Client: The target is a putative Fis family transcriptional regulator from Shewanella: MKKSDKKIEHNIREALTQVCETALENVEGFEWLTHRVHYGNVAGSIQITCVFGSSSELSSAKSAQHDEYLYQLIKLALSSIDIDIKDIKRHVSFECEDPYTKSKRTLCDVSDLA
The starting nanobody, numbered sequentially, is: QVQLQESGGGLVQAGGSLRLSCAASRSILLGWVMNWYRQPPGMQRELVATIDFNGRTDYADSVKGRFTISRDRARNTVYLQMNSLKPEDTGVYYCNAKELVPPNGGPQDYWGQGTQVTVSS

The predicted pose of the binder on its target:
């Protein structure tokens, strides 16, 4: 990873950590998010996945328009680090934990320190 | 909804210093911009300093180099350090919070009650 890529990744993680902290306070059912990115084309390739605790909580969040809130929050956070996303909805997906899966997370998982 | 409480105003001689505090009733995280405004006697309220959620700051030209805005995220508090005070800095200082991406609709402004700063010659 180039030195400039490490700086960009640090800035992305810091911005998305703020998204996660804010979402944990304001969006019932939100649990964590993760991202992936190709450093040759950050604005075109970045993908953020927001994870909810259950399908019913995700449905409730969408009924309250919290999916639109999360789109705008992520767009704002990325814009603050000079990453301007043309169509944010193409870069954000929503998932829920299946009660039958073993993979659970309850904290923001955007830190590169792990 | 957020409530803002200013403190730290008072009477000070020209050349002196004061530190204003603004305590917020909830977290001031992503999507919040915190401002200090002042209203000199008989004049309109004017922006003095701003700090965004990334810690980026901006200042009115009249206070650059003398005033510093900062924040303590753990205490939900924003500060205005005012040095080299001049009589023209006299006025009521207001804390303002703007929620740029509110969960239920458009932007909202929240204002404190203000704290008096008086700078004597």
């Amino acid at each position: 990873m180039k030195k400039s890529d490490k700086k960009i990744e640090h800035n992305i993680r810091e911005a998305l950590t703020q998204v996660c902290e804010t979402a944990l306070e304001n969006v019932e059912g939100f649990e964590w998010l993760t991202h992936r990115v190709h450093y040759g084309n950050v604005a075109g390739s970045i993908q953020i996945t927001c994870v909810f605790g259950s399908s019913s909580e995700l449905s409730s969040a969408k009924s309250a328009q919290h999916d639109e809130y999360l789109y705008q929050l992520i767009k704002l956070a990325l814009s603050s680090i000079d990453i301007d996303i043309k169509d944010i909805k193409r870069h954000v997906s929503f998932e829920c934990e299946d009660p039958y899966t073993k993979s659970k997370r309850t904290l923001c998982d955007v830190s590169d320190l792990a | 909804q957020v409530q803002l409480q200013e403190s730290g105003g008072g009477l000070v001689q020209a050349g002196g210093s004061l530190r204003l505090s603004c305590a917020a009733s909830r977290s001031i995280l992503l999507g919040w911009v915190m401002n200090w405004y002042r209203q000199p006697p008989g004049m309109q309220r004017e922006l003095v300093a701003t700090i965004d959620f990334n810690g980026r700051t901006d200042y009115a030209d009249s206070v650059k180099g003398r005033f510093t805005i900062s924040r303590d995220r753990a205490r939900n508090t924003v500060y205005l350090q005012m040095n080299s005070l001049k009589p023209e800095d006299t006025g009521v200082y207001y804390c303002n919070a703007k929620e740029l991406v509110p969960p239920n609709g458009g932007p909202q402004d929240y204002w404190g009650q203000g704290t008096q700063v008086t700078v004597s010659s």

Consultant: Every structure and binding effect discussed here is computed rather than measured.

Client: The first round is L30→F in the binder's CDR1. The leucine rests against target Q18, V19, L73 and A77, and its backbone hydrogen-bonds to T22. What happens?

Consultant: The modelled interaction gets stronger, and this becomes the template. F30 keeps those four neighbors and adds L76, though the hydrogen bond drops out. The larger ring probably fills this mostly nonpolar patch better.

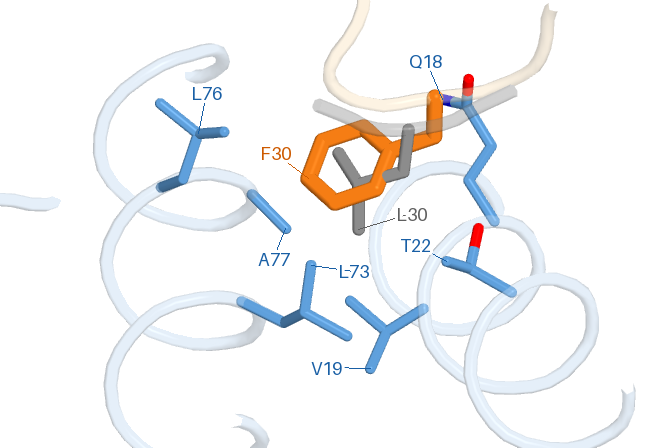
L30→F by target Q18, V19, T22, L73, L76 and A77, with the old side chain gray, the new orange and the target blue. These views use one predicted model apiece and draw its polar contacts as dashes; a bond that most other predictions lack is treated as absent in the text.

Client: And G31→R next door? The glycine only grazes target L76.

Consultant: That is a much poorer predicted binder, so G31 stays. The arginine meets target T22 and the pose shifts, suggesting too little room for it.

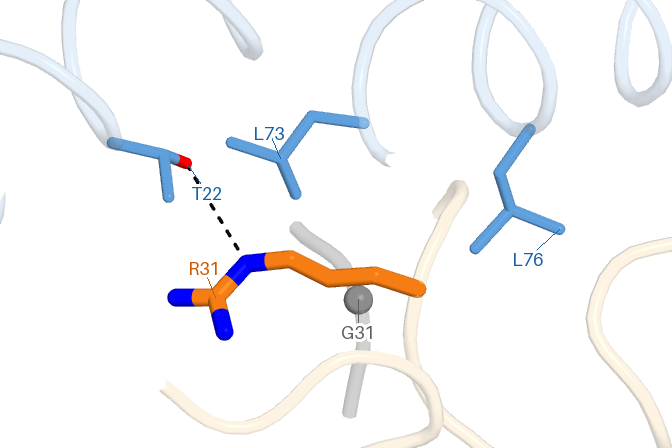
G31→R by target T22, L73 and L76.

Client: What about L29→N/F30→L/P103→L? L29 has no steady contact, F30 occupies its patch, and P103 in CDR3 lies against target N26 and Y69.

Consultant: It is about level by the score, and the template stands. N29 stays free, L30 touches the same residues as F30, and L103 adds target H66. A gain at 103 may offset a loss at 30.

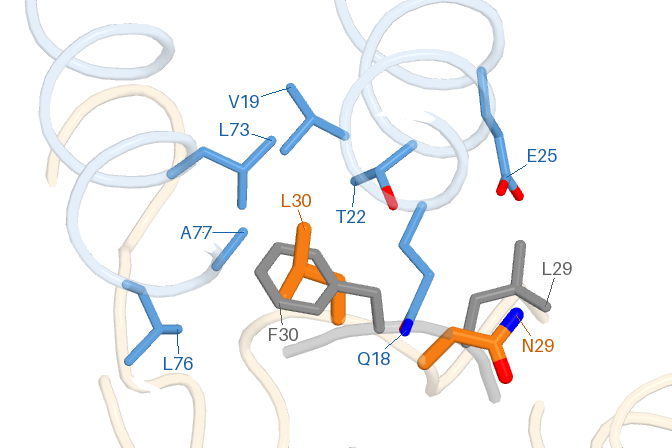
F30→L and L29→N by target Q18, V19, T22, E25, L73, L76 and A77.

Client: How does P102→Q fare? This CDR3 proline just brushes target Y69.

Consultant: The calculation strongly disfavors it, and we keep P102. No reliable pose emerges. Since proline restricts the backbone, it may matter by shaping the loop.

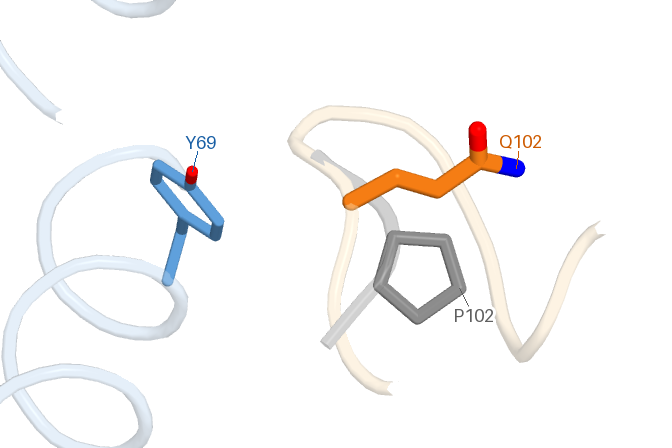
P102→Q by target Y69.

Client: In CDR2, F53 leans on target L76 and S80. What does F53→W do?

Consultant: It is expected to be a stronger binder and becomes the template. W53 loses S80 but holds L76, which binder V101 now also contacts. The broader ring may help the loops close around that leucine.

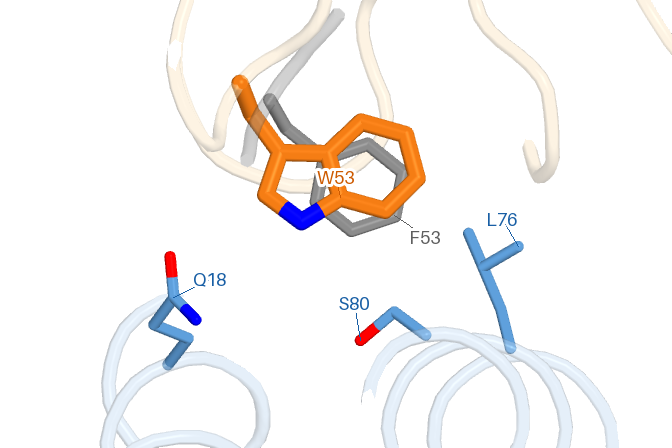
F53→W by target Q18, L76 and S80.

Client: Next is F30→L/L100→I/P103→L. F30 and CDR3's L100 both touch target L76, while P103 meets N26 and Y69.

Consultant: This is inferior by the score and is dropped. L30 keeps the patch, L103 adds target H66, and binder R26 hydrogen-bonds to target N26, but I100 loses steady contact. Thinner packing around L76 could explain it, though no mutation is isolated.

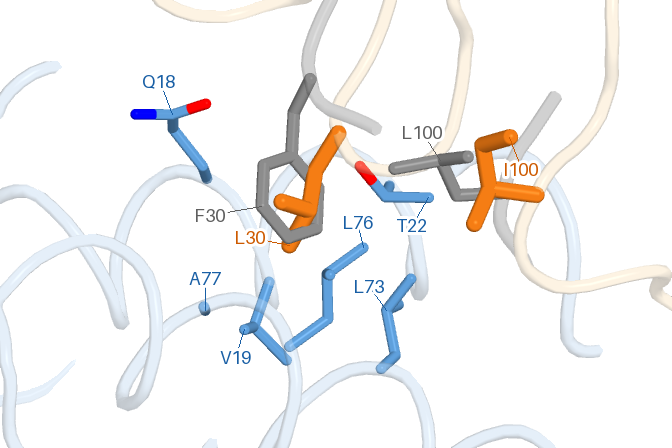
F30→L and L100→I by target Q18, V19, T22, L73, L76 and A77.

Client: And F30→L/W53→F/P103→G? That changes both rings on target L76 and the proline on N26 and Y69.

Consultant: The modelled interaction gets far weaker, so the template holds. The pose is uncertain. Positions 30 and 53 merely revert to their starting residues, so the flexible glycine may compound the loss of two earlier gains.

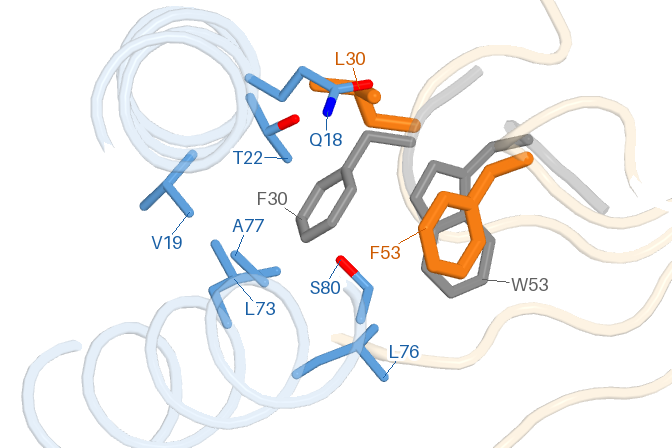
F30→L and W53→F, overlaid on the template's pose, by target Q18, V19, T22, L73, L76, A77 and S80.

Client: What about G31→N, at the glycine skimming target L76?

Consultant: It is far inferior by the score and is discarded. N31 meets target L73, but binder R56 loses its hydrogen bond to the S80 backbone, and V101 leaves L76. Even a modest side chain seems to disturb the fit.

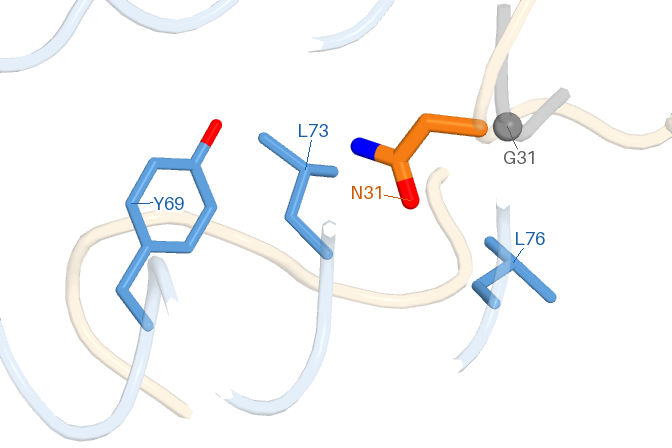
G31→N by target Y69, L73 and L76.

Client: And G31→K, at the same spot by target L76?

Consultant: Expect a much weaker binder, so glycine remains. The model finds no convincing placement. With three substitutions faring alike, the position probably needs glycine's small size or backbone freedom.

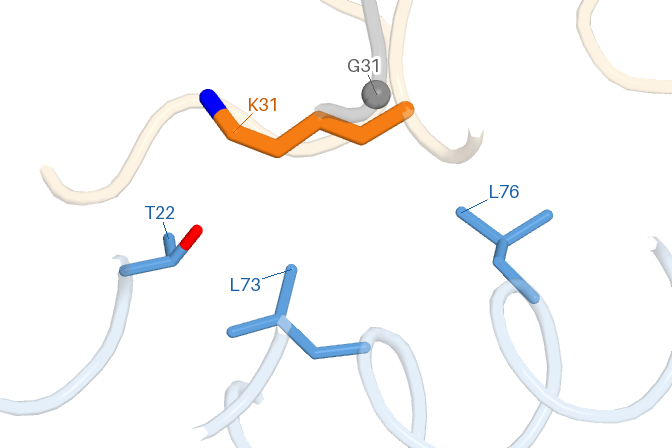
G31→K by target T22, L73 and L76.

Client: Now W53→G/N54→Q/R56→K in CDR2. W53 covers target L76, N54 grazes Q18 and S80, and R56 hydrogen-bonds to the S80 backbone.

Consultant: The set is heavily disfavored by the calculation and left behind. No dependable pose remains. Removing the ring is a plausible cause, but the other mutations may contribute.

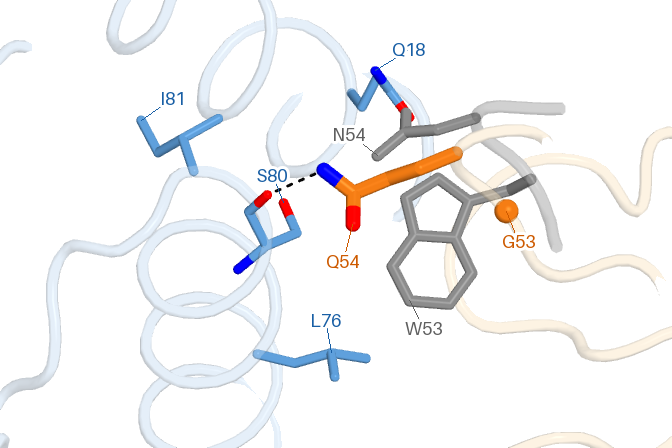
W53→G and N54→Q by target Q18, L76, S80 and I81.

Client: How about G31→Y/N54→E/V101→P? The first two touch the target lightly, while V101 nestles among its Y69, Q72, L73 and L76.

Consultant: This makes a far poorer predicted binder, and the template is unchanged. Its placement is unresolved. Losing G31 might suffice, and proline could also distort a well-packed stretch of CDR3.

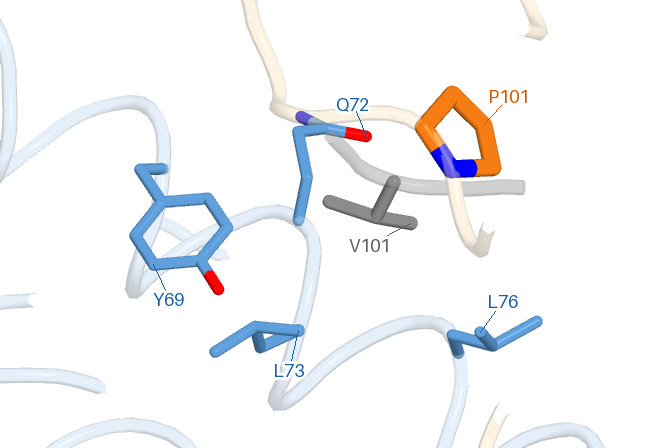
V101→P, overlaid on the template's pose, by target Y69, Q72, L73 and L76.

Client: What of F30→I? The ring spans target Q18, V19, L73, L76 and A77.

Consultant: The modelled interaction gets much weaker, so F30 stays. I30 misses V19 and L76, and binder L100 also leaves L76, although binder R26 gains a hydrogen bond to target N26. Isoleucine branches near the backbone and probably fits less well than either leucine or phenylalanine.

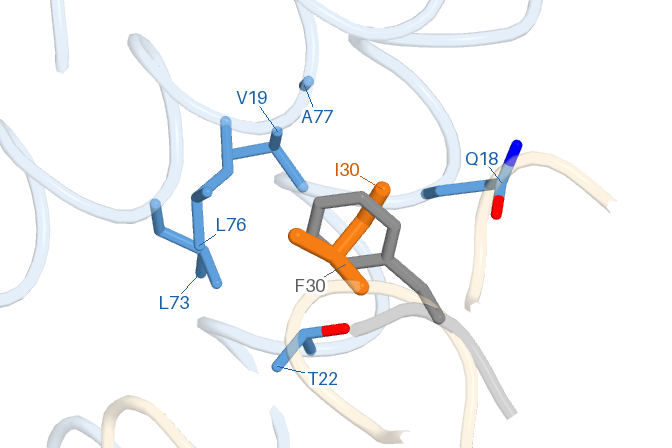
F30→I by target Q18, V19, T22, L73, L76 and A77.

Client: And P103→D, where proline sits against target N26 and Y69?

Consultant: The calculation disfavors it, and it is not kept. D103 has the same neighbors, so contacts alone don't explain this. Partly burying a charge may be costly.

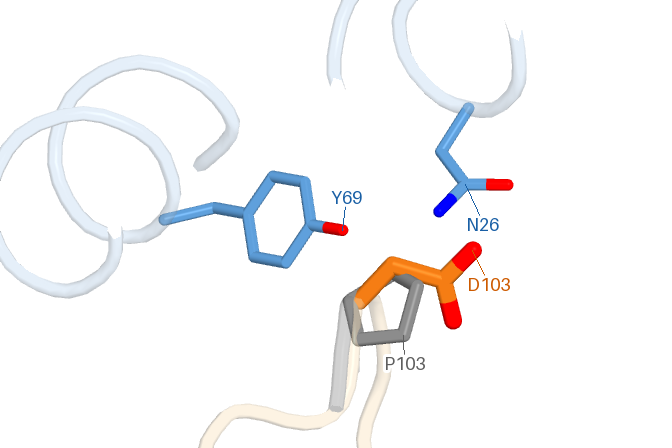
P103→D by target N26 and Y69.

Client: Next comes N54→Q/P102→G/P103→Y. N54 skims target Q18 and S80, P102 brushes Y69, and P103 meets N26 and Y69.

Consultant: By the score it is greatly inferior, and the template stands. No trustworthy pose appears. Removing both prolines may loosen CDR3, so tyrosine itself cannot be judged.

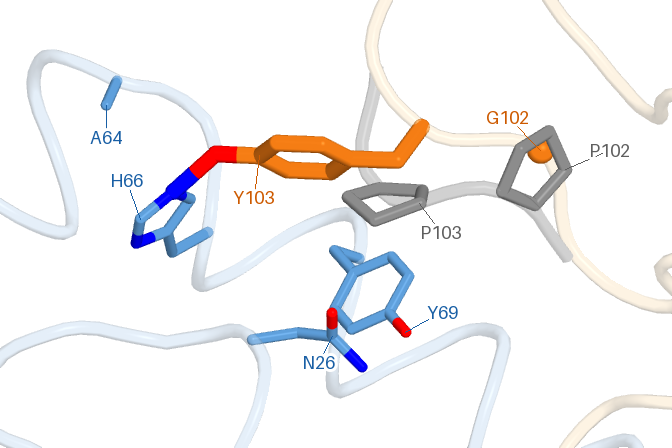
P103→Y and P102→G by target N26, A64, H66 and Y69.

Client: What about N54→K/L100→E/P103→A? N54 lies lightly by target Q18 and S80, L100 on L76, and P103 on N26 and Y69.

Consultant: It is expected to be a far weaker binder and is set aside. K54 grazes target S79 and A103 keeps proline's neighbors, but E100 loses steady contact and binder R56 its hydrogen bond. Charged glutamate probably suits L76 poorly, though the causes are entangled.

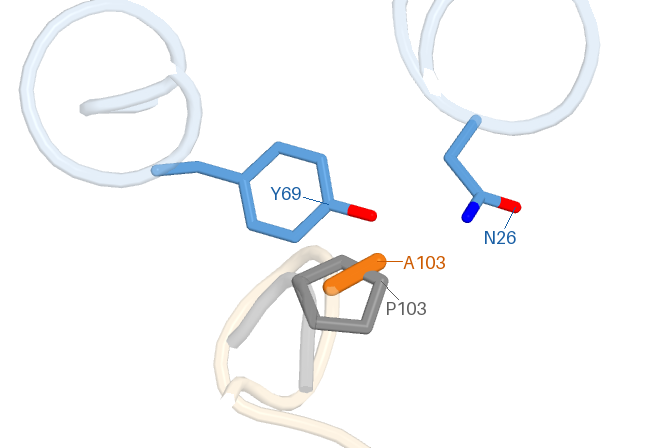
P103→A by target N26 and Y69.

Client: And I28→L/L29→G/P103→M? Neither CDR1 residue has a steady contact, while P103 touches target N26 and Y69.

Consultant: The calculation favors it, and all three enter the template. L28 and G29 stay free, while M103 adds target H66. Methionine's nonpolar reach may help, but leucine reached H66 too, and the CDR1 mutations could act through loop shape.

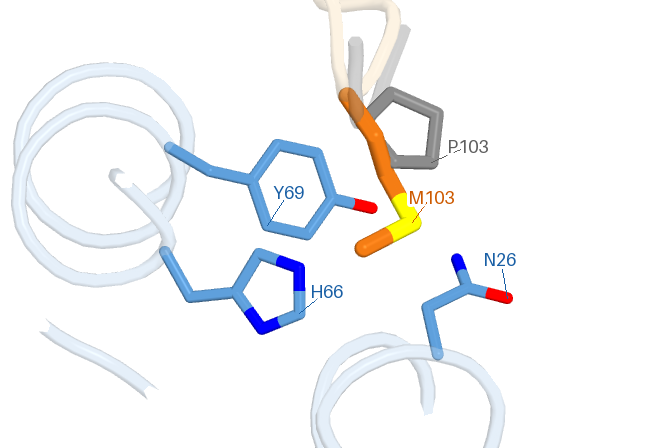
P103→M by target N26, H66 and Y69.

Client: How does F30→T/G31→P/L100→I do? F30 fills its five-residue patch, G31 skims target L76, and L100 rests on it.

Consultant: It is a much poorer predicted binder, and none of it is kept. The pose is undetermined. Threonine branches like isoleucine, and proline removes glycine's freedom, so several causes are plausible.

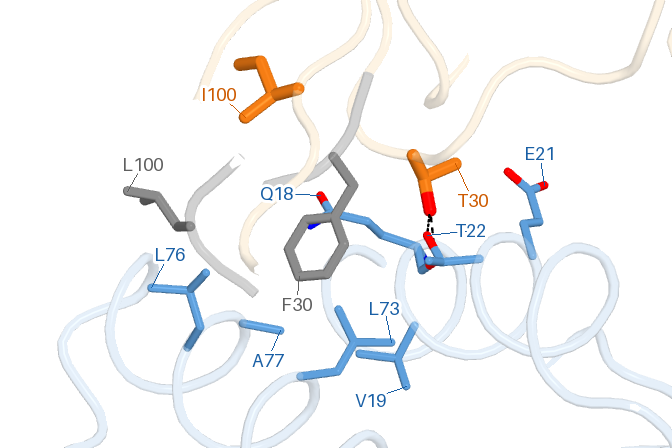
F30→T and L100→I by target Q18, V19, E21, T22, L73, L76 and A77.

Client: Which design is best overall?

Consultant: The one carrying I28→L/L29→G/L30→F/F53→W/P103→M, which is far superior to the start by the score and has a confidently predicted interface: QVQLQESGGGLVQAGGSLRLSCAASRSLGFGWVMNWYRQPPGMQRELVATIDWNGRTDYADSVKGRFTISRDRARNTVYLQMNSLKPEDTGVYYCNAKELVPMNGGPQDYWGQGTQVTVSS

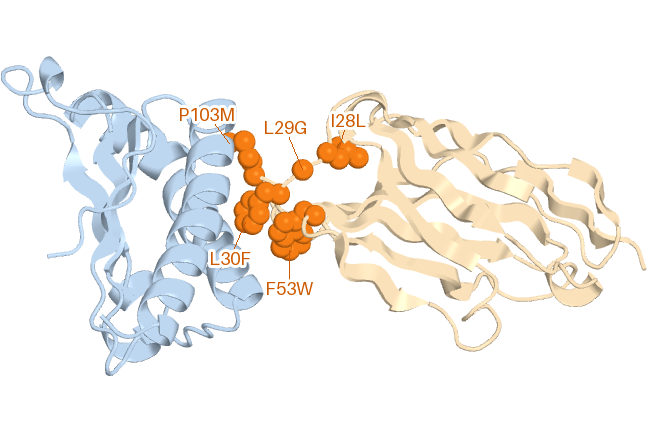
The final complex, with the target pale blue, the binder pale orange and side chains differing from the start as orange spheres.

Client: So what does this target want from a binder?

Consultant: The predictions favor nonpolar packing against its helices, centered on target L76. Binder F30, W53, L100 and V101 all converge there. Position 30 does best with an aromatic ring that also covers target Q18, V19, L73 and A77, and position 53 prefers tryptophan to phenylalanine. Leucine at 100 and valine at 101 are worth keeping, although they changed only in combinations. At 103, a long nonpolar side chain reaching target N26, H66 and Y69 looks suitable.

The calculations also favor keeping G31 and P102, despite their slight contacts. They argue against any side chain tried at 31, isoleucine at 30, aspartate at 103 and, less certainly, a charge at 100.